A phenylalanine on one strand of the target, a bacterial DUF4468 domain-containing protein, is the landmark of this site: the starting nanobody gathers several hydrophobic side chains around its ring. All structures and binding effects here come from computation, not experiment.

Target: MLALVGIAAIVVGQTNEIAAIDALVESANKFSESNPKAKKMVMLQQGQWVKMLTDSDHLDGDQMAKEDVEAVVFAWARGGRTELVNFSYPSQSGDSFVYLTTIYRADRSLAFAEYHYSGFSPMEGRVTRKNYYGPDGGVLKSTTSWTDLDGKKLPASVIRENSSWIAELFFDMPAYPNIRMAPYVDLLAQ

Starting nanobody: QVKLEESGGGSVQAGGSLRLSCAASGHISSLRVMGWFRQVPGKEREGVARISALSGNTWYADSVRDRFTISQDNAKNTVYLQMNSLKLEDTAIYYCTLLQMTFYVGPIVTLVWGQGTQVTVSS

Predicted starting complex, target first:
């Protein structure tokens, strides 16, 4: 009765926010796809964030090793505000790849995060986690997909065996609740 | 858009050697790992060897360790598998693979398979 009405209103409110986030994600992805030259690039080098002056999909592996590149950030802005941020770093083994994509609202709050692992070691497979965040920073929805490298669903035993270290890996990635908290945000404004 | 051009397979007597090559072309990232899987018909394919372009780190299946050597020429986006002391159980189709991350629109991790190269070891 009263509790059922209250629960239904909460569920409808969360559903509307998730749909708004899906629309924002679609819009941000479309903008970045249509405007590849508008991206800003920074890298973490020897503990310092520096602006990358070269627009390239490819990092020189020998130069990255010599320059101690620890992380790379690609970002797009609309209306003078950073909207979509891709964060990645090379693995020590070199046979796995990890990234975090975060999408921010016009008020700079975090709306969406996509965490990704693909590789051969320590697990042969792909893991993608998608988190939806309310304006207050609460997680509205979280989904995780586990597949082999061909896209086939992984067995539950493999997922269980690898869940702990994947959770630690994604926990360590910088999904800032507000883009102003990112140490590189001023470099992106330039 | 990435293509893998494989060469070097064939037939050899047990104890012999073969060398496989795989050249990648198209949009190739320095954030890549290349190597080989192999498959005996009717069985699951298995990893054989791989090498990271960025780190140079290698990996080998236990069944081929100390007999096979993977190497790379990054200027040519090419990897090589030197297969020595070949055994009957090494008979399989060998598939070059490339796993890479690119950033053109955003991060994308792509797996590419070669067409496969037959290796036959006879007694």
């Amino acid at each position: 009765m009263l509790a059922l009405v209250g629960i239904a209103a909460i569920v409808v409110g969360q559903t509307n926010e998730i749909a708004a986030i899906d629309a924002l994600v679609e819009s941000a992805n479309k903008f970045s796809e249509s405007n590849p030259k508008a991206k800003k690039m920074v890298m973490l080098q020897q503990g310092q964030w520096v602006k990358m002056l070269t627009d390239s999909d490819h990092l020189d592996g020998d130069q990255m090793a010599k320059e101690d590149v620890e992380a790379v950030v690609f970002a797009w802005a609309r209306g003078g505000r950073t909207e979509l941020v891709n964060f990645s770093y090379p693995s020590q083994s070199g046979d796995s790849f990890v990234y975090l994509t975060t999408i921010y609202r016009a008020d700079r709050s975090l709306a969406f995060a996509e965490y990704h692992y693909s590789g051969f070691s320590p697990m042969e497979g792909r893991v993608t986690r998608k988190n939806y965040y309310g304006p207050d920073g609460g997680v509205l929805k979280s989904t995780t997909s586990w597949t082999d490298l061909d896209g086939k669903k992984l067995p539950a035993s493999v997922i269980r065996e690898n869940s702990s270290w994947i959770a630690e890996l994604f926990f360590d990635m910088p999904a800032y609740p507000n883009i102003r908290m990112a140490p590189y945000v001023d470099l992106l404004a330039q | 858009q990435v293509k893998l051009e494989e060469s070097g397979g064939g037939s050899v007597q047990a104890g012999g050697s073969l060398r496989l090559s795989c050249a990648a072309s198209g949009h190739i990232s320095s954030l890549r790992v290349m190597g080989w899987f192999r498959q005996v018909p009717g069985k699951e394919r298995e990893g054989v060897a791989r090498i990271s372009a960025l780190s140079g780190n290698t990996w080998y299946a236990d069944s081929v360790r100390d007999r096979f050597t993977i190497s790379q020429d990054n200027a040519k986006n090419t990897v090589y598998l030197q297969m020595n002391s070949l055994k009957l159980e090494d008979t399989a189709i060998y598939y070059c693979t490339l796993l890479q991350m690119t950033f053109y629109v955003g991060p994308i991790v792509t797996l590419v398979w070669g067409q496969g190269t037959q290796v036959t070891v006879s007694s």

Numbering is sequential along each chain, not by an antibody scheme. That phenylalanine is target F97. Mutations are always in the nanobody, and each candidate is compared with the parent, the best design so far.

The first candidate is S55G in CDR2, where serine hydrogen-bonds to the backbone of target S93. Predicted binding is improved, so this becomes the parent. Glycine makes no lasting contact, and binder S52 loses its bond to target G94. The contacts don't explain the gain, though glycine may let the loop turn more comfortably.

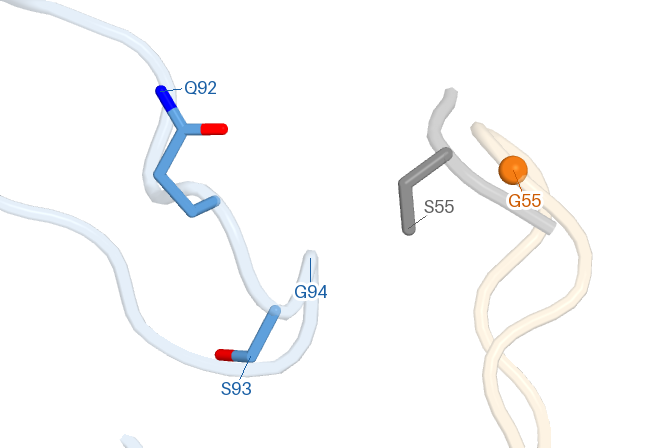
S55G beside target Q92, S93 and G94, with the old side chain gray, the new one orange and the target blue. Each close-up shows one of several predicted models, with close polar atoms joined by dashes; a bond that most other predictions lack is treated as absent in the text.

Next is R32D+F103Q. R32 in CDR1 only grazes target G94 and F97, while F103 in CDR3 rests on target F74 and S88. The pair ranks far lower, with no reliable binding mode. A polar amide may suit the F74 patch poorly, but the charge reversal could also be responsible.

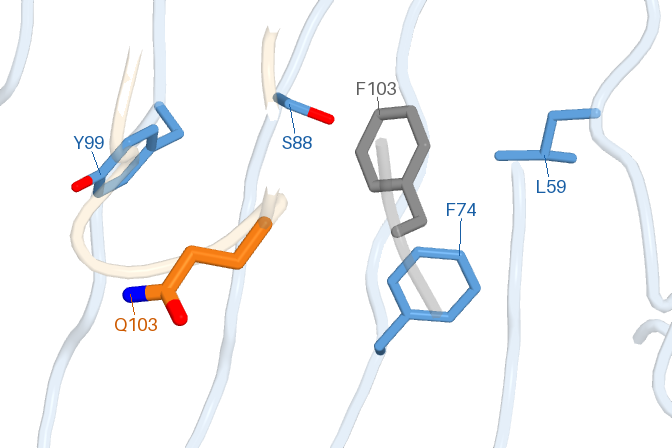
F103Q laid onto the parent's pose, near target L59, F74, S88 and Y99.

S52N+L111N replaces a CDR2 serine lying against target G94 and a CDR3 leucine against target L149. Predicted affinity is lower. Both asparagines keep those neighbors, but framework R45 and W113 lose their bonds to target D150. A polar residue beside L149 may unsettle that edge.

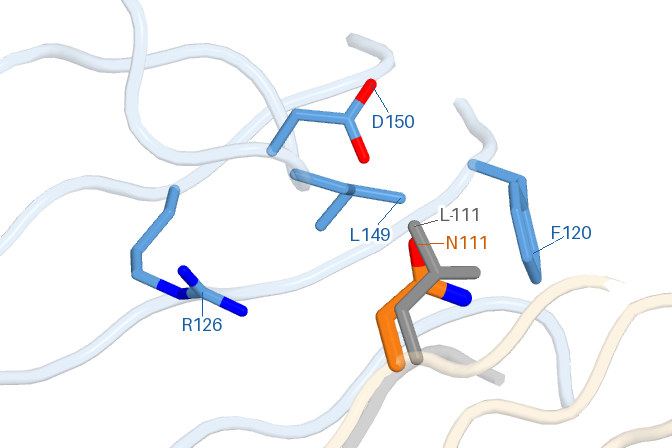
L111N with target F120, R126, L149 and D150.

In L54G+V109A, the CDR2 leucine contacts target G61 and A65, and the CDR3 valine covers target F97 and S118 while its backbone bonds to R126. The combination is computed to be highly unfavorable. Both smaller residues just skim the target, and new backbone bonds elsewhere apparently cannot replace the lost hydrophobic contact.

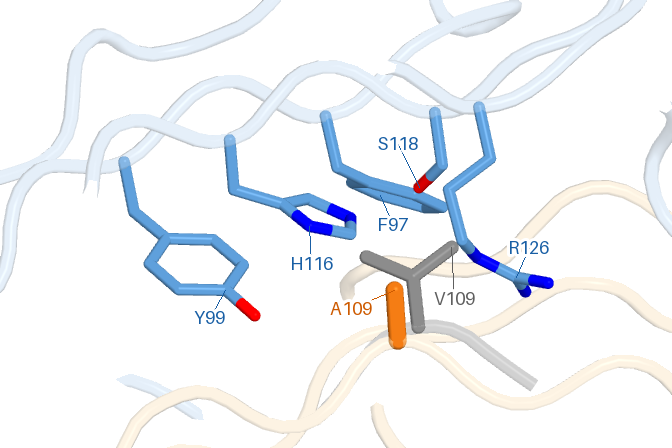
V109A with target F97, Y99, H116, S118 and R126.

L111P changes only the leucine against target L149. It is predicted to be very harmful. Proline still reaches L149, so the contacts offer little explanation. Its rigid ring and missing backbone NH may distort the end of CDR3.

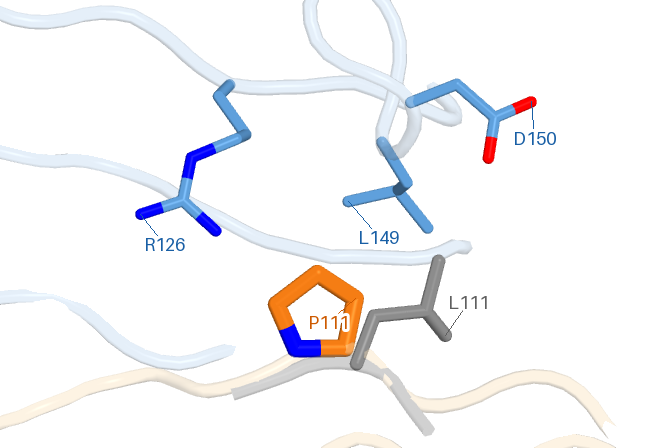
L111P near target R126, L149 and D150.

Y104E+L111I pairs that same leucine with a CDR3 tyrosine whose backbone bonds to target K39. This candidate ranks higher and takes over as parent. E104 lies against target H58, and isoleucine keeps the hydrophobic contact with L149. Glutamate may suit the nearby histidine and lysine, but neither mutation is tested alone.

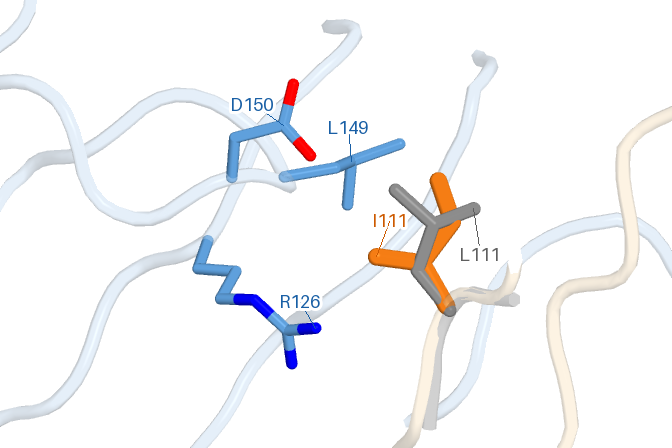
L111I near target R126, L149 and D150.

F103M+I111L restores the leucine beside target L149 and replaces the ring touching target L59, F74 and S88. Predicted affinity is higher, and both mutations carry forward. M103 keeps F74 and S88, adds target V72 and makes a backbone bond to target D57, although the R45 salt bridge to target D150 drops out. A flexible hydrophobic chain may fit this patch more closely.

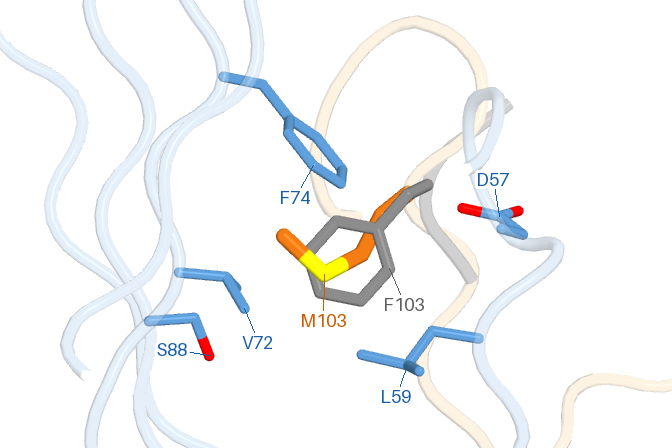
F103M among target D57, L59, V72, F74 and S88.

L31I+S52D alters the CDR1 leucine bridging target M64 and F97, plus the serine beside target G94. Predicted binding is sharply reduced. The nanobody shifts: I31 trades M64 for target F74, and D52 bonds to the backbone of target S91. Either the new branching or an acid close to target D95 could drive the move.

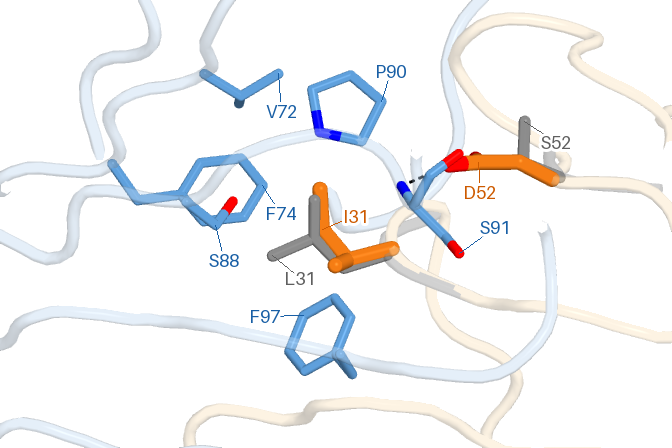
L31I+S52D near target F74, P90, S91 and F97, with the old binder laid onto the new pose.

For L54R+P107S, the leucine sits among target G61, M64, A65 and P90, and the CDR3 proline lies on target N86 and Y99. The result ranks lower. R54 bonds to the A65 backbone but gives up G61 and M64, while S107 holds no contact. Lost nonpolar contact and a looser CDR3 are both plausible costs.

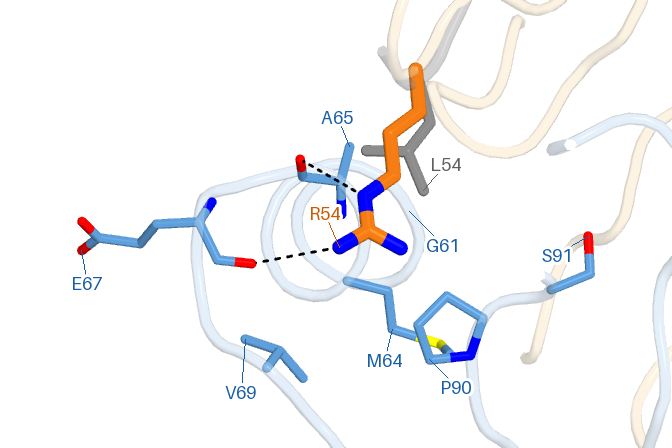
L54R with target G61, M64, A65 and P90.

S30Q+V33N stays within CDR1. The serine bonds to the backbone of target L59 and touches D60, and the valine nestles against target D95, F97 and F120. Predicted affinity is much lower. Q30 makes only glancing contact, N33 bonds to the target G94 backbone but leaves F97, and binder L31 loses M64 and F97. The hydrophobic center seems to loosen.

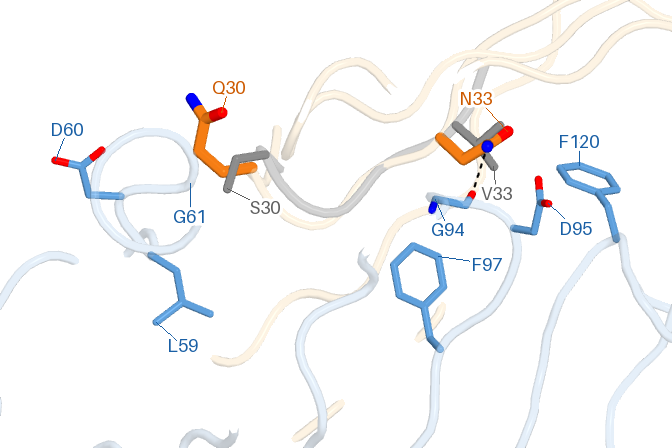
S30Q+V33N with target L59, G61, G94, D95, F97 and F120.

R50L+G55L replaces the CDR2 arginine that salt-bridges target D95 and leans on F120, along with the glycine that has no stable partner. It is computed to be strongly unfavorable. L50 keeps F120 but cannot pair with D95, and L55 adds little contact. The lost charge is a likely cause, though removing glycine may also matter.

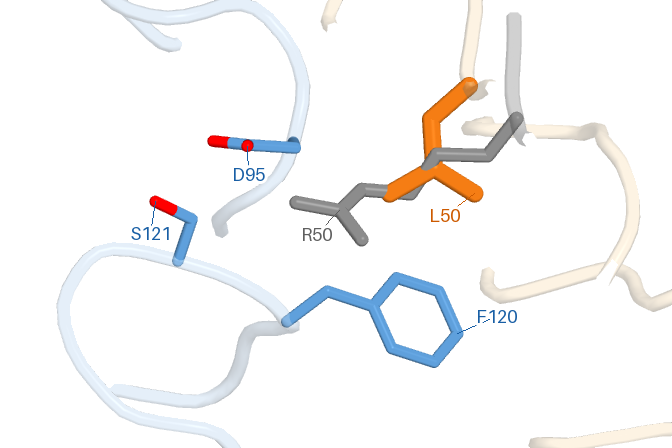
R50L with target D95, F120 and S121.

R32Y+V33Y puts tyrosines in place of the arginine brushing target G94 and F97 and the valine against D95, F97 and F120. This ranks far below the parent, and the model cannot place the nanobody with confidence. A large ring probably overfills the valine's space, although R32Y may contribute.

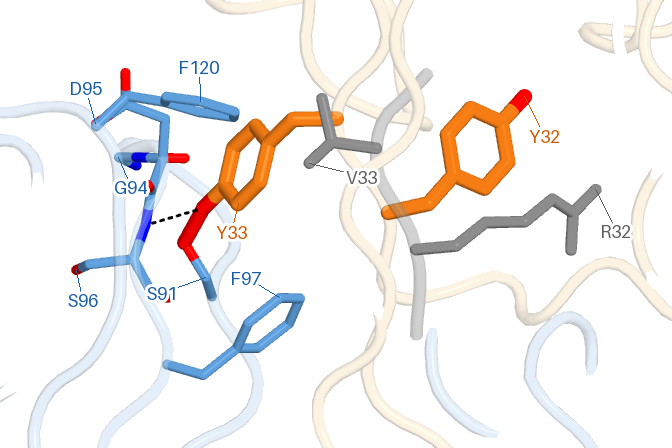
R32Y+V33Y near target G94, D95, F97 and F120.

L31E+Q100P changes the leucine on target M64 and F97 and a CDR3 glutamine at the fringe of F97. The pair is predicted to be severely harmful. No dependable complex emerges. Burying a charge against nonpolar residues could account for that, as could a proline constraining CDR3.

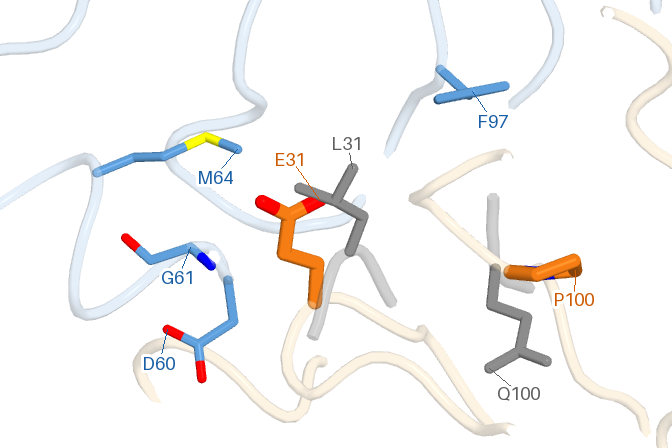
L31E+Q100P near target D60, G61, M64 and F97.

R50I+L111V returns to the arginine paired with target D95 and the leucine against target L149. Predicted binding is greatly reduced. I50 still touches target F120 and V111 still touches L149, but the salt bridge is gone. Both candidates lacking R50 fare poorly, suggesting its charge matters, though each carries a second mutation.

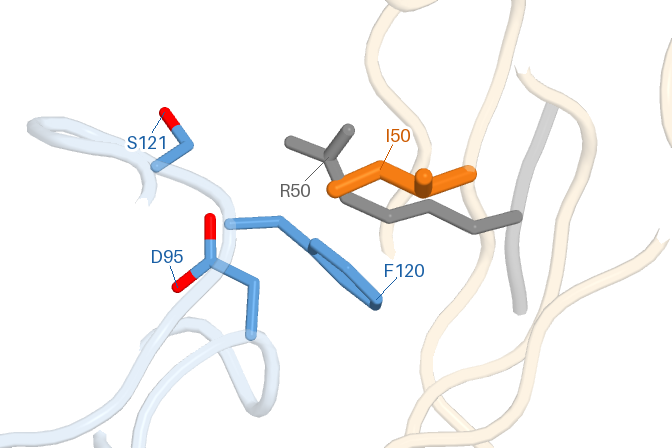
R50I with target D95, F120 and S121.

S30I+I108T replaces the serine contacting target L59 and D60, and a CDR3 isoleucine with no regular target contact. It is predicted to be helpful and becomes the parent. I30 settles against target G61, T108 stays clear of the target, and the salt bridge from R45 to target D150 returns. The gain may come from isoleucine covering the small glycine, or from a more polar exposed residue at 108.

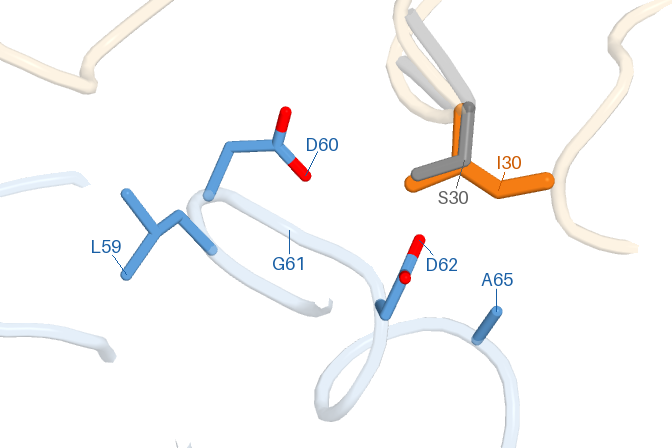
S30I with target L59, D60, G61, D62 and A65.

In M101E+E104S, the CDR3 methionine spans target F97 and Y99, and the glutamate's backbone bonds to target K39. Predicted affinity falls steeply. E101 bonds to target S88 and keeps F97 but loses Y99, while S104 only skirts target D57 and W76. A carboxylate is probably a poor substitute for methionine on this aromatic surface.

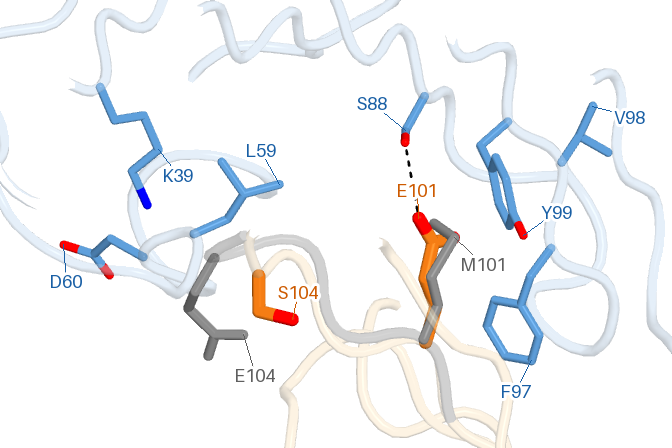
M101E+E104S with target K39, S88, F97 and Y99.

The best design overall is therefore S30I+S55G+F103M+Y104E+I108T. It ranks far higher than the start and has a confidently predicted interface.

Final nanobody: QVKLEESGGGSVQAGGSLRLSCAASGHISILRVMGWFRQVPGKEREGVARISALGGNTWYADSVRDRFTISQDNAKNTVYLQMNSLKLEDTAIYYCTLLQMTMEVGPTVTLVWGQGTQVTVSS

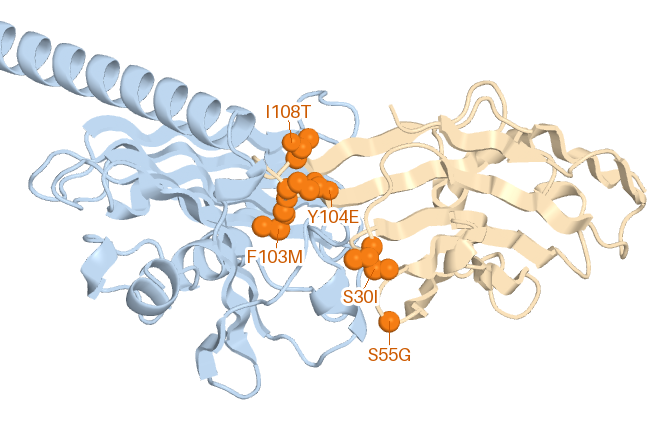
The final complex, with the target pale blue, the binder pale orange and side chains that differ from the start as orange spheres.

For this target, the predictions favor a hydrophobic center with charged partners at its edges. Binder L31, V33, L99, M101 and V109 surround target F97, with V33, F37 and L99 covering F120. Keep these nonpolar, and keep position 33 small. Around them, favor methionine at 103 against target F74, proline at 107 against Y99, leucine at 54 against M64 and A65, and leucine or isoleucine at 111 against L149. Retain R50 for target D95, and R45 and W113 for target D150. Glycine is favored at 55, and the best design also carries I30, E104 and T108.

Avoid proline at 111, and be wary of polar or charged residues in the center, smaller side chains at 54 and 109, and replacing R32 or R50. Most of those warnings rest on paired mutations, so blame for any one position is an inference. Above all, the predictions do not favor gaining a hydrogen bond at the expense of hydrophobic contact.